User: Which surface of the target does this nanobody cover at the start? The target is a HIT family protein from Halobacteria, and both chains are numbered sequentially.
Target sequence: MSDCVFCEIVADAESAHRLYEDDRTLAVLDDAPAATGHALVVPKAHHETLTDMPGDLASAVFWTVQRVAAGIEDALDPDGVSVVQSNGAAAGQEIGHAHVHVVPRHGDDDVTVSWPDDGEVDAETARRLRDAL
Starting nanobody: QVKLQESGGGLVQPGGSLRLSCASSVPLSRFTAMGWYRQAPGKQRELVAGILKSGSTRYADSVKGRFTISRDDAKNTVFLQMNSLTTEDTAVYYCNASRLVGLELEEYWGQGTQVTVSS

The two are predicted to dock like this:
């Protein structure tokens, strides 16, 4: 597991600025932050994507996300908080260990999270998705 | 200085109940999160139950449906109701409270209270 930066951070308490840690999850500051207080929340166990995680671990990760977001609100009083998790290279995942960005936002910041809005609803796609759920 | 004091631990038979209390020397609104952790001999400390200032709660899978965390802001106290206890629940239980000040975690722990489940 020497090739995973988050596994290395989990193993070495001094390798990153830790905001919170329990038996299953870790929160650290991003070392190349998009904004002051930009945090990352990860499972301690190595799972590449959200859907690879056991459900109870995914729940633990997102409770830690909620905790970190609330702590950021109390500590920094931002105008908002973006929570972003990406799975797969096409979605922008650069590191193959699931991680959730918690990004403080301000009304005039340069951080962008947006989607094109020129698509159309496809009822057949919706039916196929419902059948698979 | 913030102080957390647990009470309510003790010896109980399997199937029994206990209610732990954690009294805070300051208003609970000072903290983003509070919780109960436990440590059994030879094991790592684990989160048992957590509660955010918002009231949002989380439980370890091993205690879901048996344990309930709650808070009483007027009394500056967090509770853990423990029902249907088994010998696997034997541990020292610690109250924890935390917040971020700037970007630094301020974390406070109680002294712990022993819970022993045995016949």
């Amino acid at each position: 597991m020497s090739d995973c930066v988050f596994c290395e951070i989990v193993a070495d308490a001094e390798s990153a600025h830790r905001l919170y840690e329990d038996d299953r999850t870790l929160a650290v500051l991003d070392d190349a932050p998009a904004a002051t207080g930009h945090a990352l929340v990860v499972p301690k166990a190595h799972h590449e994507t959200l859907t690879d995680m056991p459900g109870d671990l995914a729940s633990a990760v997102f409770w830690t996300v909620q905790r970190v977001a609330a702590g950021i609100e109390d500590a920094l009083d931002p105008d908002g908080v973006s929570v972003v998790q990406s799975n797969g290279a096409a979605a922008g995942q650069e590191i193959g260990h699931a991680h959730v960005h918690v990004v403080p936002r301000h009304g005039d910041d340069d951080v962008t999270v947006s989607w094109p809005d020129d698509g159309e609803v496809d009822a057949e796609t919706a039916r196929r998705l419902r059948d698979a759920l | 200085q913030v102080k957390l004091q647990e009470s309510g631990g003790g010896l109980v038979q399997p199937g029994g109940s206990l209610r732990l209390s954690c009294a805070s020397s300051v208003p609970l609104s000072r903290f983003t999160a509070m919780g109960w952790y436990r440590q059994a001999p030879g094991k790592q400390r684990e989160l048992v139950a957590g509660i955010l200032k918002s009231g949002s709660t989380r439980y370890a899978d091993s205690v879901k449906g048996r344990f309930t965390i709650s808070r009483d802001d007027a009394k500056n106290t967090v509770f853990l109701q423990m029902n249907s206890l088994t010998t696997e629940d034997t541990a020292v239980y610690y109250c924890n409270a935390s917040r971020l000040v700037g970007l630094e975690l301020e974390e406070y722990w109680g002294q712990g209270t022993q819970v022993t489940v045995s016949s």

Advisor: It covers a mixed patch built largely on helices. The target's A60, W63, A70, G71 and L76 offer nonpolar or small surfaces, Q66 and R67 add polarity and positive charge, and D56 and D74 are acidic. Beside the helices lie strand residues L19, Y20 and L29, and loop residues H17, R18, D22, D23, T36 and G37.

In the nanobody, CDR1 places T32 on A70, with a hydrogen bond to D74, and A33 on R67. CDR2 sets L52 against W63, Q66 and R67, pairs K53 with D74 in a salt bridge, bonds S56 to Q66, and rests R58 on A60 and W63. CDR3 brings S98 to R67, L100 to G71, and L103 to G37 and L76, with L103's backbone also bonding to H17. Two framework acids, E46 and D61, sit near the target's acidic D23 and D56, an unfavorable match of charge.

All of this is modelled: every structure here, and every change in binding, is a prediction and not a measurement.

User: Begin with CDR1. What does T32->N do, given that T32 touches both A70 and D74?

Advisor: This step scores far below the incumbent, so T32 stays. Threonine meets the target's A70 and hydrogen-bonds to D74. With N32 the model finds no placement it can trust, so there are no new contacts to read. A likely reason is that asparagine, though able to hydrogen-bond, is more polar and lacks the methyl group threonine can offer to A70.

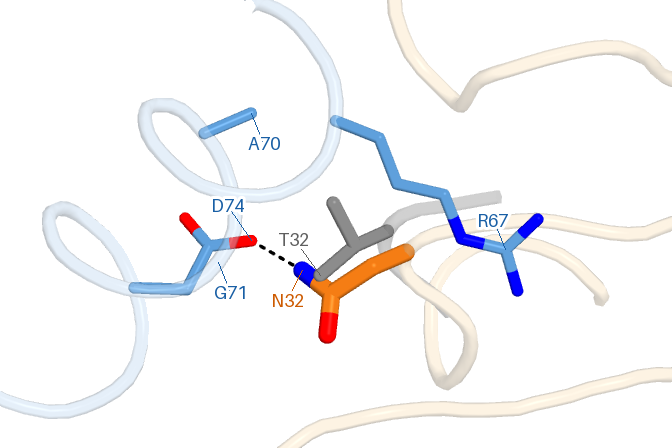
T32->N in close-up, with the old side chain in gray, the new one in orange, and the target's R67, A70, G71 and D74 in blue. Here and below, any dashes link polar atoms that lie close in one sampled model; the discussion ignores those that don't recur across predictions.

User: K53 in CDR2 faces the target's D74. What about K53->L?

Advisor: Predicted binding is much weaker, and K53 is kept. Lysine's positive charge forms a salt bridge with the acidic D74. Leucine has no charge to offer, which probably matters here, and the model no longer settles on a reliable complex.

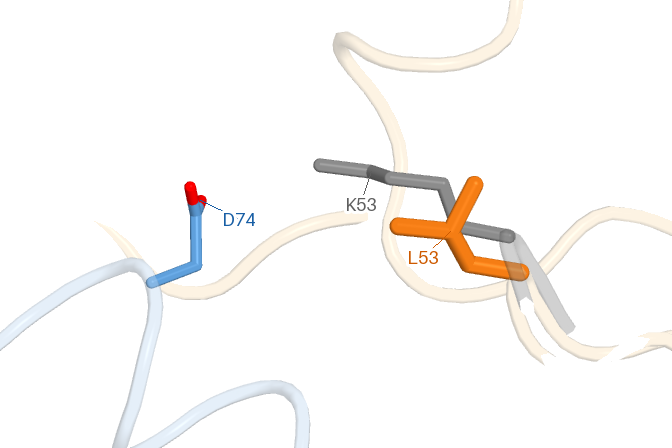
K53->L, shown beside the target's D74.

User: Next is CDR3, where L100 rests on the target's G71. How does L100->Y fare?

Advisor: It is predicted to diminish binding by a large margin, so the incumbent keeps L100. Leucine lies against G71, in a neighborhood that includes L19, I72 and A75. Tyrosine is larger and carries a hydroxyl, and perhaps that bulk is hard to fit. The model gives no dependable pose for Y100, so its contacts cannot be compared.

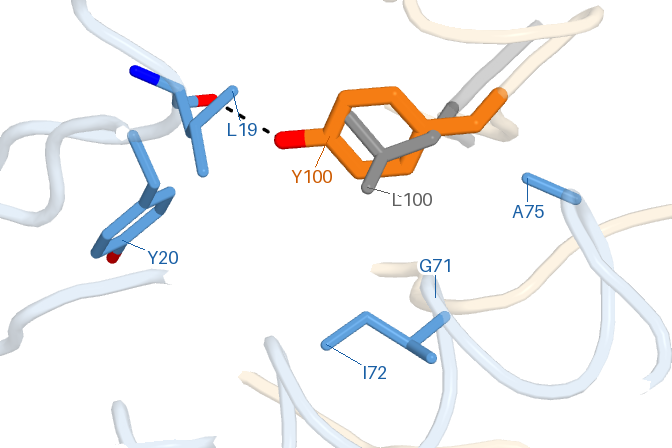
L100->Y, with the target's L19, Y20, G71, I72 and A75 drawn around it.

User: L52 in CDR2 touches W63, Q66 and R67. Would an aromatic ring serve there, as in L52->F?

Advisor: Not according to the model: the replacement scores far below the incumbent, and L52 remains. Leucine covers all three target residues. Phenylalanine is also nonpolar, so loss of greasiness cannot be the explanation; its larger, rigid ring may simply suit the space less well. Again the predicted complex is too uncertain to show what F52 would touch.

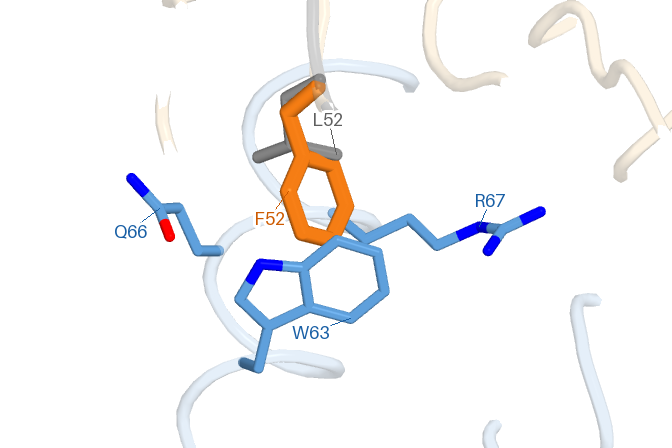
L52->F, laid onto the earlier design's pose, near the target's W63, Q66 and R67.

User: N96 sits in CDR3, close to the target's R67. What happens with N96->D?

Advisor: Predicted binding is weaker, though the drop is smaller than in the steps so far, and N96 stays. Asparagine makes only a light contact with R67, and D96 keeps no lasting contact with the target at all. Charge alone would suggest that an acid should welcome an arginine, so the contacts do not explain this result.

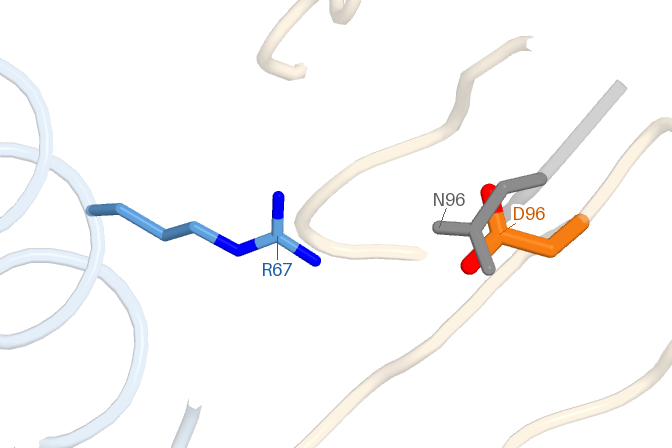
N96->D, with the target's R67 nearby.

User: And E104->Q, also in CDR3, near the target's H17?

Advisor: This one falls far below the incumbent, which keeps E104. Glutamine is close to glutamate in size but has no negative charge. E104 only grazes H17, however, and the model offers no trustworthy pose for Q104. The loss of charge may matter, but so slight a contact cannot account for so large a drop.

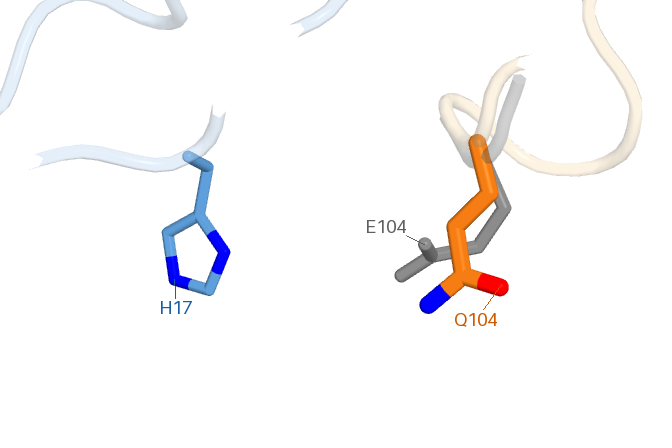
E104->Q, facing the target's H17.

User: One position along, L105 lightly touches the target's L19. What does L105->V do?

Advisor: It is predicted to boost binding by a large margin, so V105 is carried forward in the new incumbent. Where leucine only skimmed L19, valine rests firmly against it. Valine is shorter but still nonpolar, which may suit this spot better.

Other contacts shift too. R58 gains a salt bridge with the target's D23, while D61 loses its contact with D56 and L103 its contact with G37. As L105->V is the only replacement, the gain belongs to it, but the contacts cannot say how much comes from each shift.

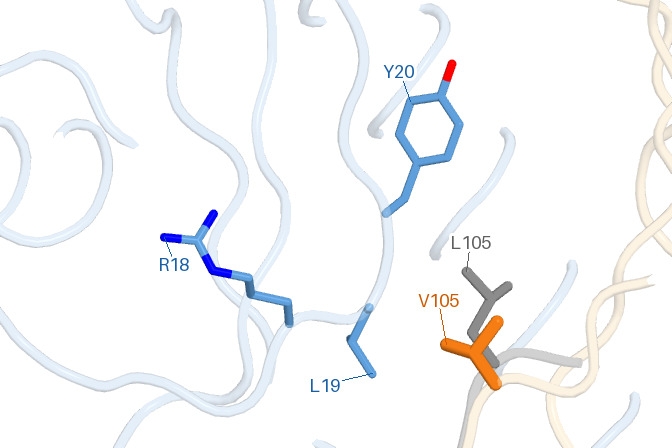
L105->V, among the target's R18, L19 and Y20.

User: With V105 in place, consider G102->R in CDR3. G102 lies near the target's A75 and L76.

Advisor: The step scores far below the incumbent, and G102 is retained. Glycine has no side chain and makes only a faint contact with A75 and L76. Arginine puts a long, charged side chain beside two nonpolar residues, a probable problem of both size and polarity. The model cannot place the resulting complex with confidence.

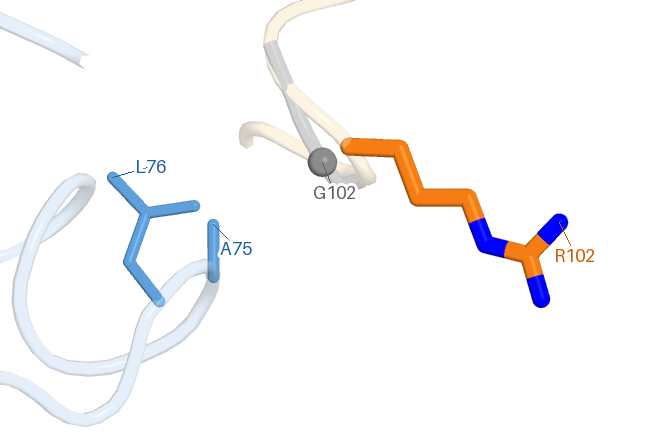
G102->R, next to the target's A75 and L76.

User: Return to L52. If phenylalanine changes its shape, L52->N changes its polarity. What is the outcome?

Advisor: Predicted binding is again much weaker, so leucine holds the position. L52 touches W63, Q66 and R67 through a nonpolar side chain. Asparagine is smaller and polar, so it likely gives up that nonpolar cover. No reliable pose emerges for N52. Taken with phenylalanine, this suggests that both leucine's character and its shape matter.

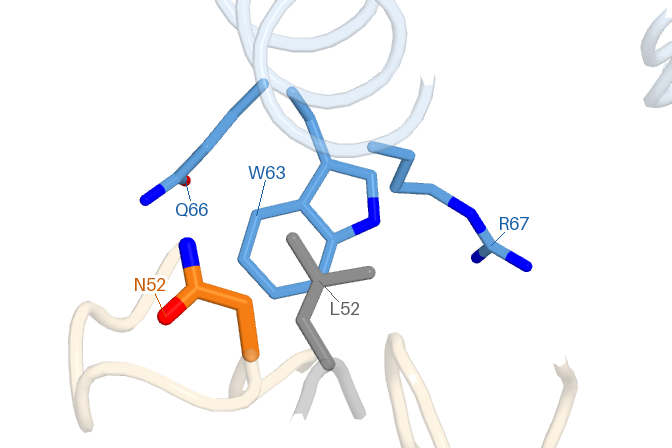
L52->N, with the target's W63, Q66 and R67.

User: S98 in CDR3 hydrogen-bonds to the target's R67. How does S98->K compare?

Advisor: It is predicted to diminish binding strongly, and S98 stays for now. Lysine is much longer than serine and brings a positive charge towards R67, which is itself positive. Repulsion, crowding or both could be at work. The model loses its confident placement, so it cannot separate the two.

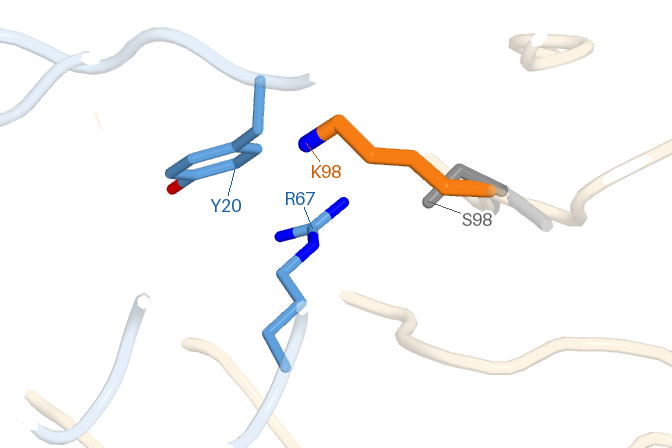
S98->K, laid onto the earlier design's pose, with the target's Y20 and R67.

User: What about going the other way at that position, with S98->G?

Advisor: Predicted binding is stronger, and G98 joins V105 in the incumbent. This happens even though the hydrogen bond from S98 to R67 disappears, leaving G98 with only a light contact there. The bond therefore seems to be worth less than it looks. One plausible reading is that this spot favors the smallest possible residue.

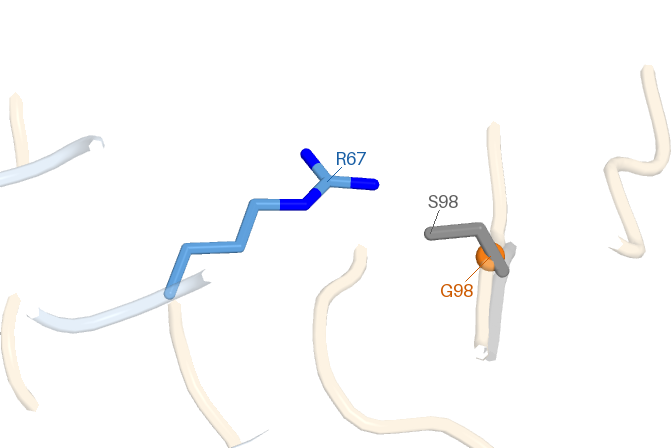
S98->G, beside the target's R67.

User: Now L100 once more, this time L100->Q against the target's G71.

Advisor: That scores far below the incumbent, so L100 is kept. Glutamine is similar in length to leucine but polar, and it probably pays a price for sitting where a nonpolar side chain covered G71. As with tyrosine, no trustworthy pose results.

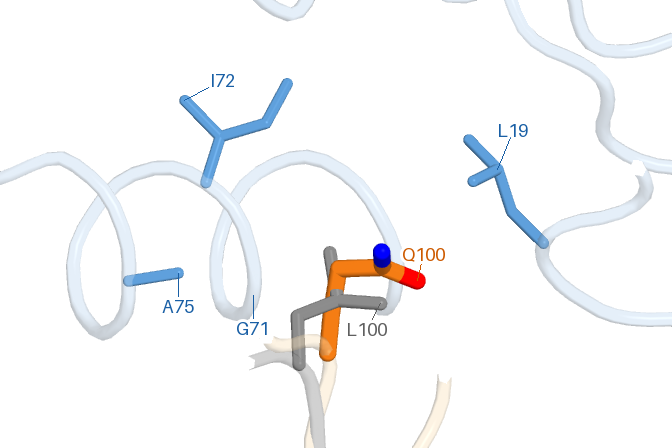
L100->Q, with the target's L19, G71, I72 and A75.

User: In the incumbent, R58 in CDR2 forms a salt bridge with the target's D22 and also touches A60 and W63. What if R58->T removes the charge?

Advisor: Predicted binding is about the same, and R58 stays in the incumbent. T58 gives up the salt bridge and the contact with A60 but still rests on W63. Elsewhere, the backbone of L47 gains a hydrogen bond to D23, and the backbone of S56 loses one to W63. The charge pair thus appears dispensable, perhaps because the contact with W63 survives.

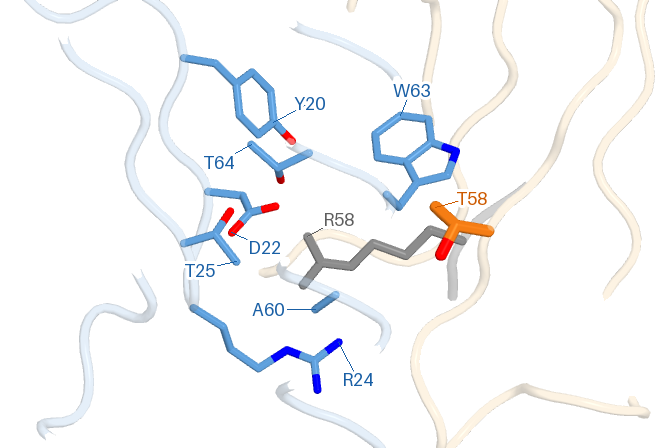
R58->T, among the target's Y20, D22, R24, T25, A60, W63 and T64.

User: S56, also in CDR2, bonds to Q66 through its side chain and to W63 through its backbone. What does S56->V change?

Advisor: Very little in the ranking: it scores level with the incumbent, which keeps S56. Both hydrogen bonds vanish, and V56 has only slight contact with W63 and Q66. The backbone of L47 again gains a bond to D23, which may offset part of the loss. Valine cannot hydrogen-bond through its side chain, so the bond to Q66 does not look essential.

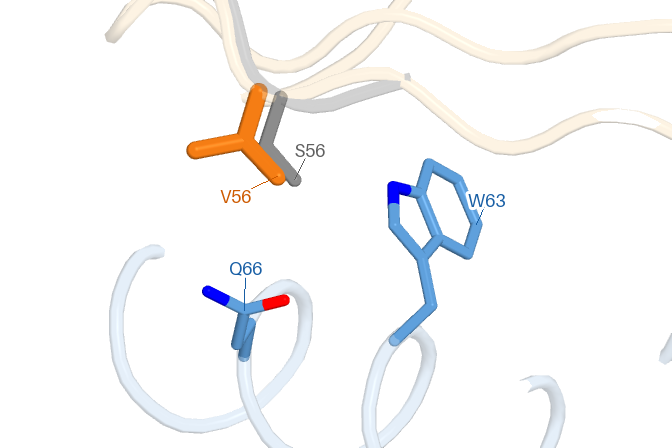
S56->V, near the target's W63 and Q66.

User: G98 lost serine's bond to the target's R67. Could G98->T restore it?

Advisor: It restores the bond, yet predicted binding is far weaker, so G98 remains. T98 does hydrogen-bond to R67, where glycine makes only light contact. The likeliest reason is size, since threonine is bulkier than either glycine or serine. Across this position, the predictions follow smallness and not the number of hydrogen bonds.

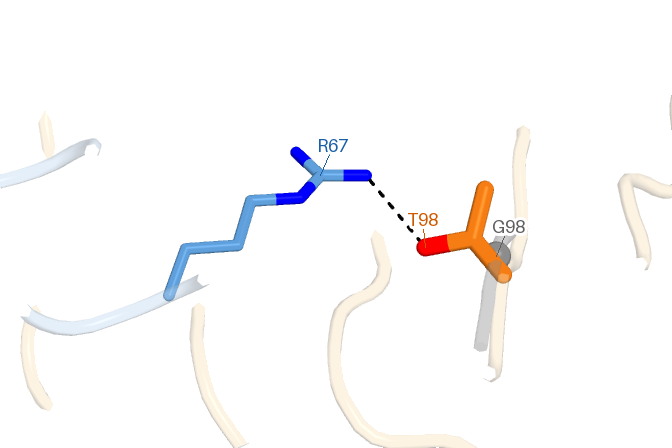
G98->T, with the target's R67.

User: V105 rests on the target's L19. Would a slightly larger relative do as well, in V105->I?

Advisor: No, predicted binding is weaker, and V105 holds its place. I105 spreads faint contacts over R18, L19 and Y20 in place of valine's firmer one with L19. Like leucine before it, isoleucine is one carbon larger than valine, and that may be enough to spoil the fit. The backbone of L47 gains its bond to D23 here too, so that bond does not guarantee a better score.

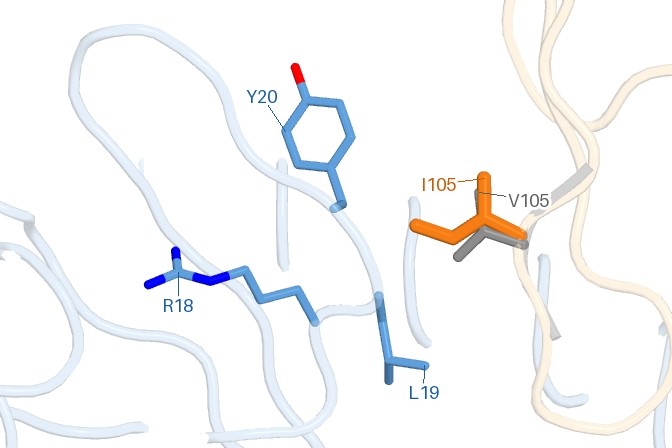
V105->I, with the target's R18, L19 and Y20.

User: Back to R58, which pairs with D22 and touches A60 and W63. What does R58->H do?

Advisor: It is predicted to boost binding, and H58 enters the incumbent. As with threonine, the salt bridge to D22 and the contact with A60 go, while the contact with W63 stays. The backbone of L47 gains its bond to D23, and the backbone of S56 loses its bond to W63. This time Q44 also comes to rest on D23. Histidine may do better than threonine because its aromatic ring suits the aromatic W63, though Q44's new contact could contribute.

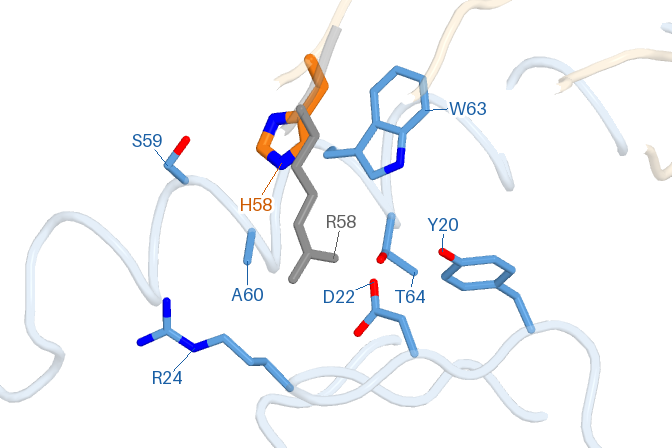
R58->H, among the target's Y20, D22, R24, S59, A60, W63 and T64.

User: Where does that leave the design?

Advisor: This last incumbent is the best overall. It carries L105->V, S98->G and R58->H, and it scores far above the starting nanobody, with a confidently predicted interface.
Final nanobody: QVKLQESGGGLVQPGGSLRLSCASSVPLSRFTAMGWYRQAPGKQRELVAGILKSGSTHYADSVKGRFTISRDDAKNTVFLQMNSLTTEDTAVYYCNAGRLVGLEVEEYWGQGTQVTVSS

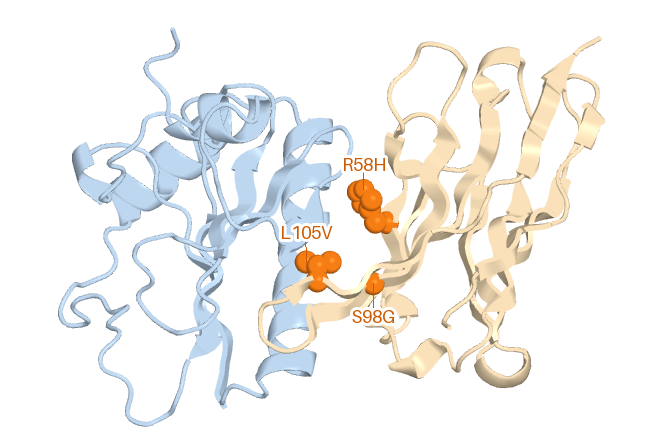
The whole final complex, with the target in pale blue, the nanobody in pale orange, and the side chains that differ from the start as orange spheres.

User: What does this target want from a binder, then?

Advisor: The predictions favor a few well-matched side chains over a maximum of contacts.

On the helices, keep a leucine at 52 for W63, Q66 and R67, and another at 100 for G71. At both positions, an aromatic and a polar replacement each score far lower. Keep K53 for its charge opposite D74, and T32 for A70 and D74; each rests on a single replacement.

By the strand, position 105 wants a compact nonpolar side chain against L19: valine outscores both leucine and isoleucine. Position 98, near R67, wants glycine. Serine, threonine and lysine all score lower, even where a hydrogen bond forms. G102 is also best left small, judging by arginine alone.

Position 58 is more tolerant. Contact with W63 persists in every version, and histidine scores best, while the arginine's salt bridge can go without a predicted loss. S56 can also change to valine at no clear cost.

Avoid bulk at 98 and 102, polar side chains at 52 and 100, and the loss of charge at 53. Leave N96 and E104 alone too, though their contacts do not explain why. E46 and D61 still sit near the acidic D23 and D56; replacing them is an untested idea, not a lesson from these steps.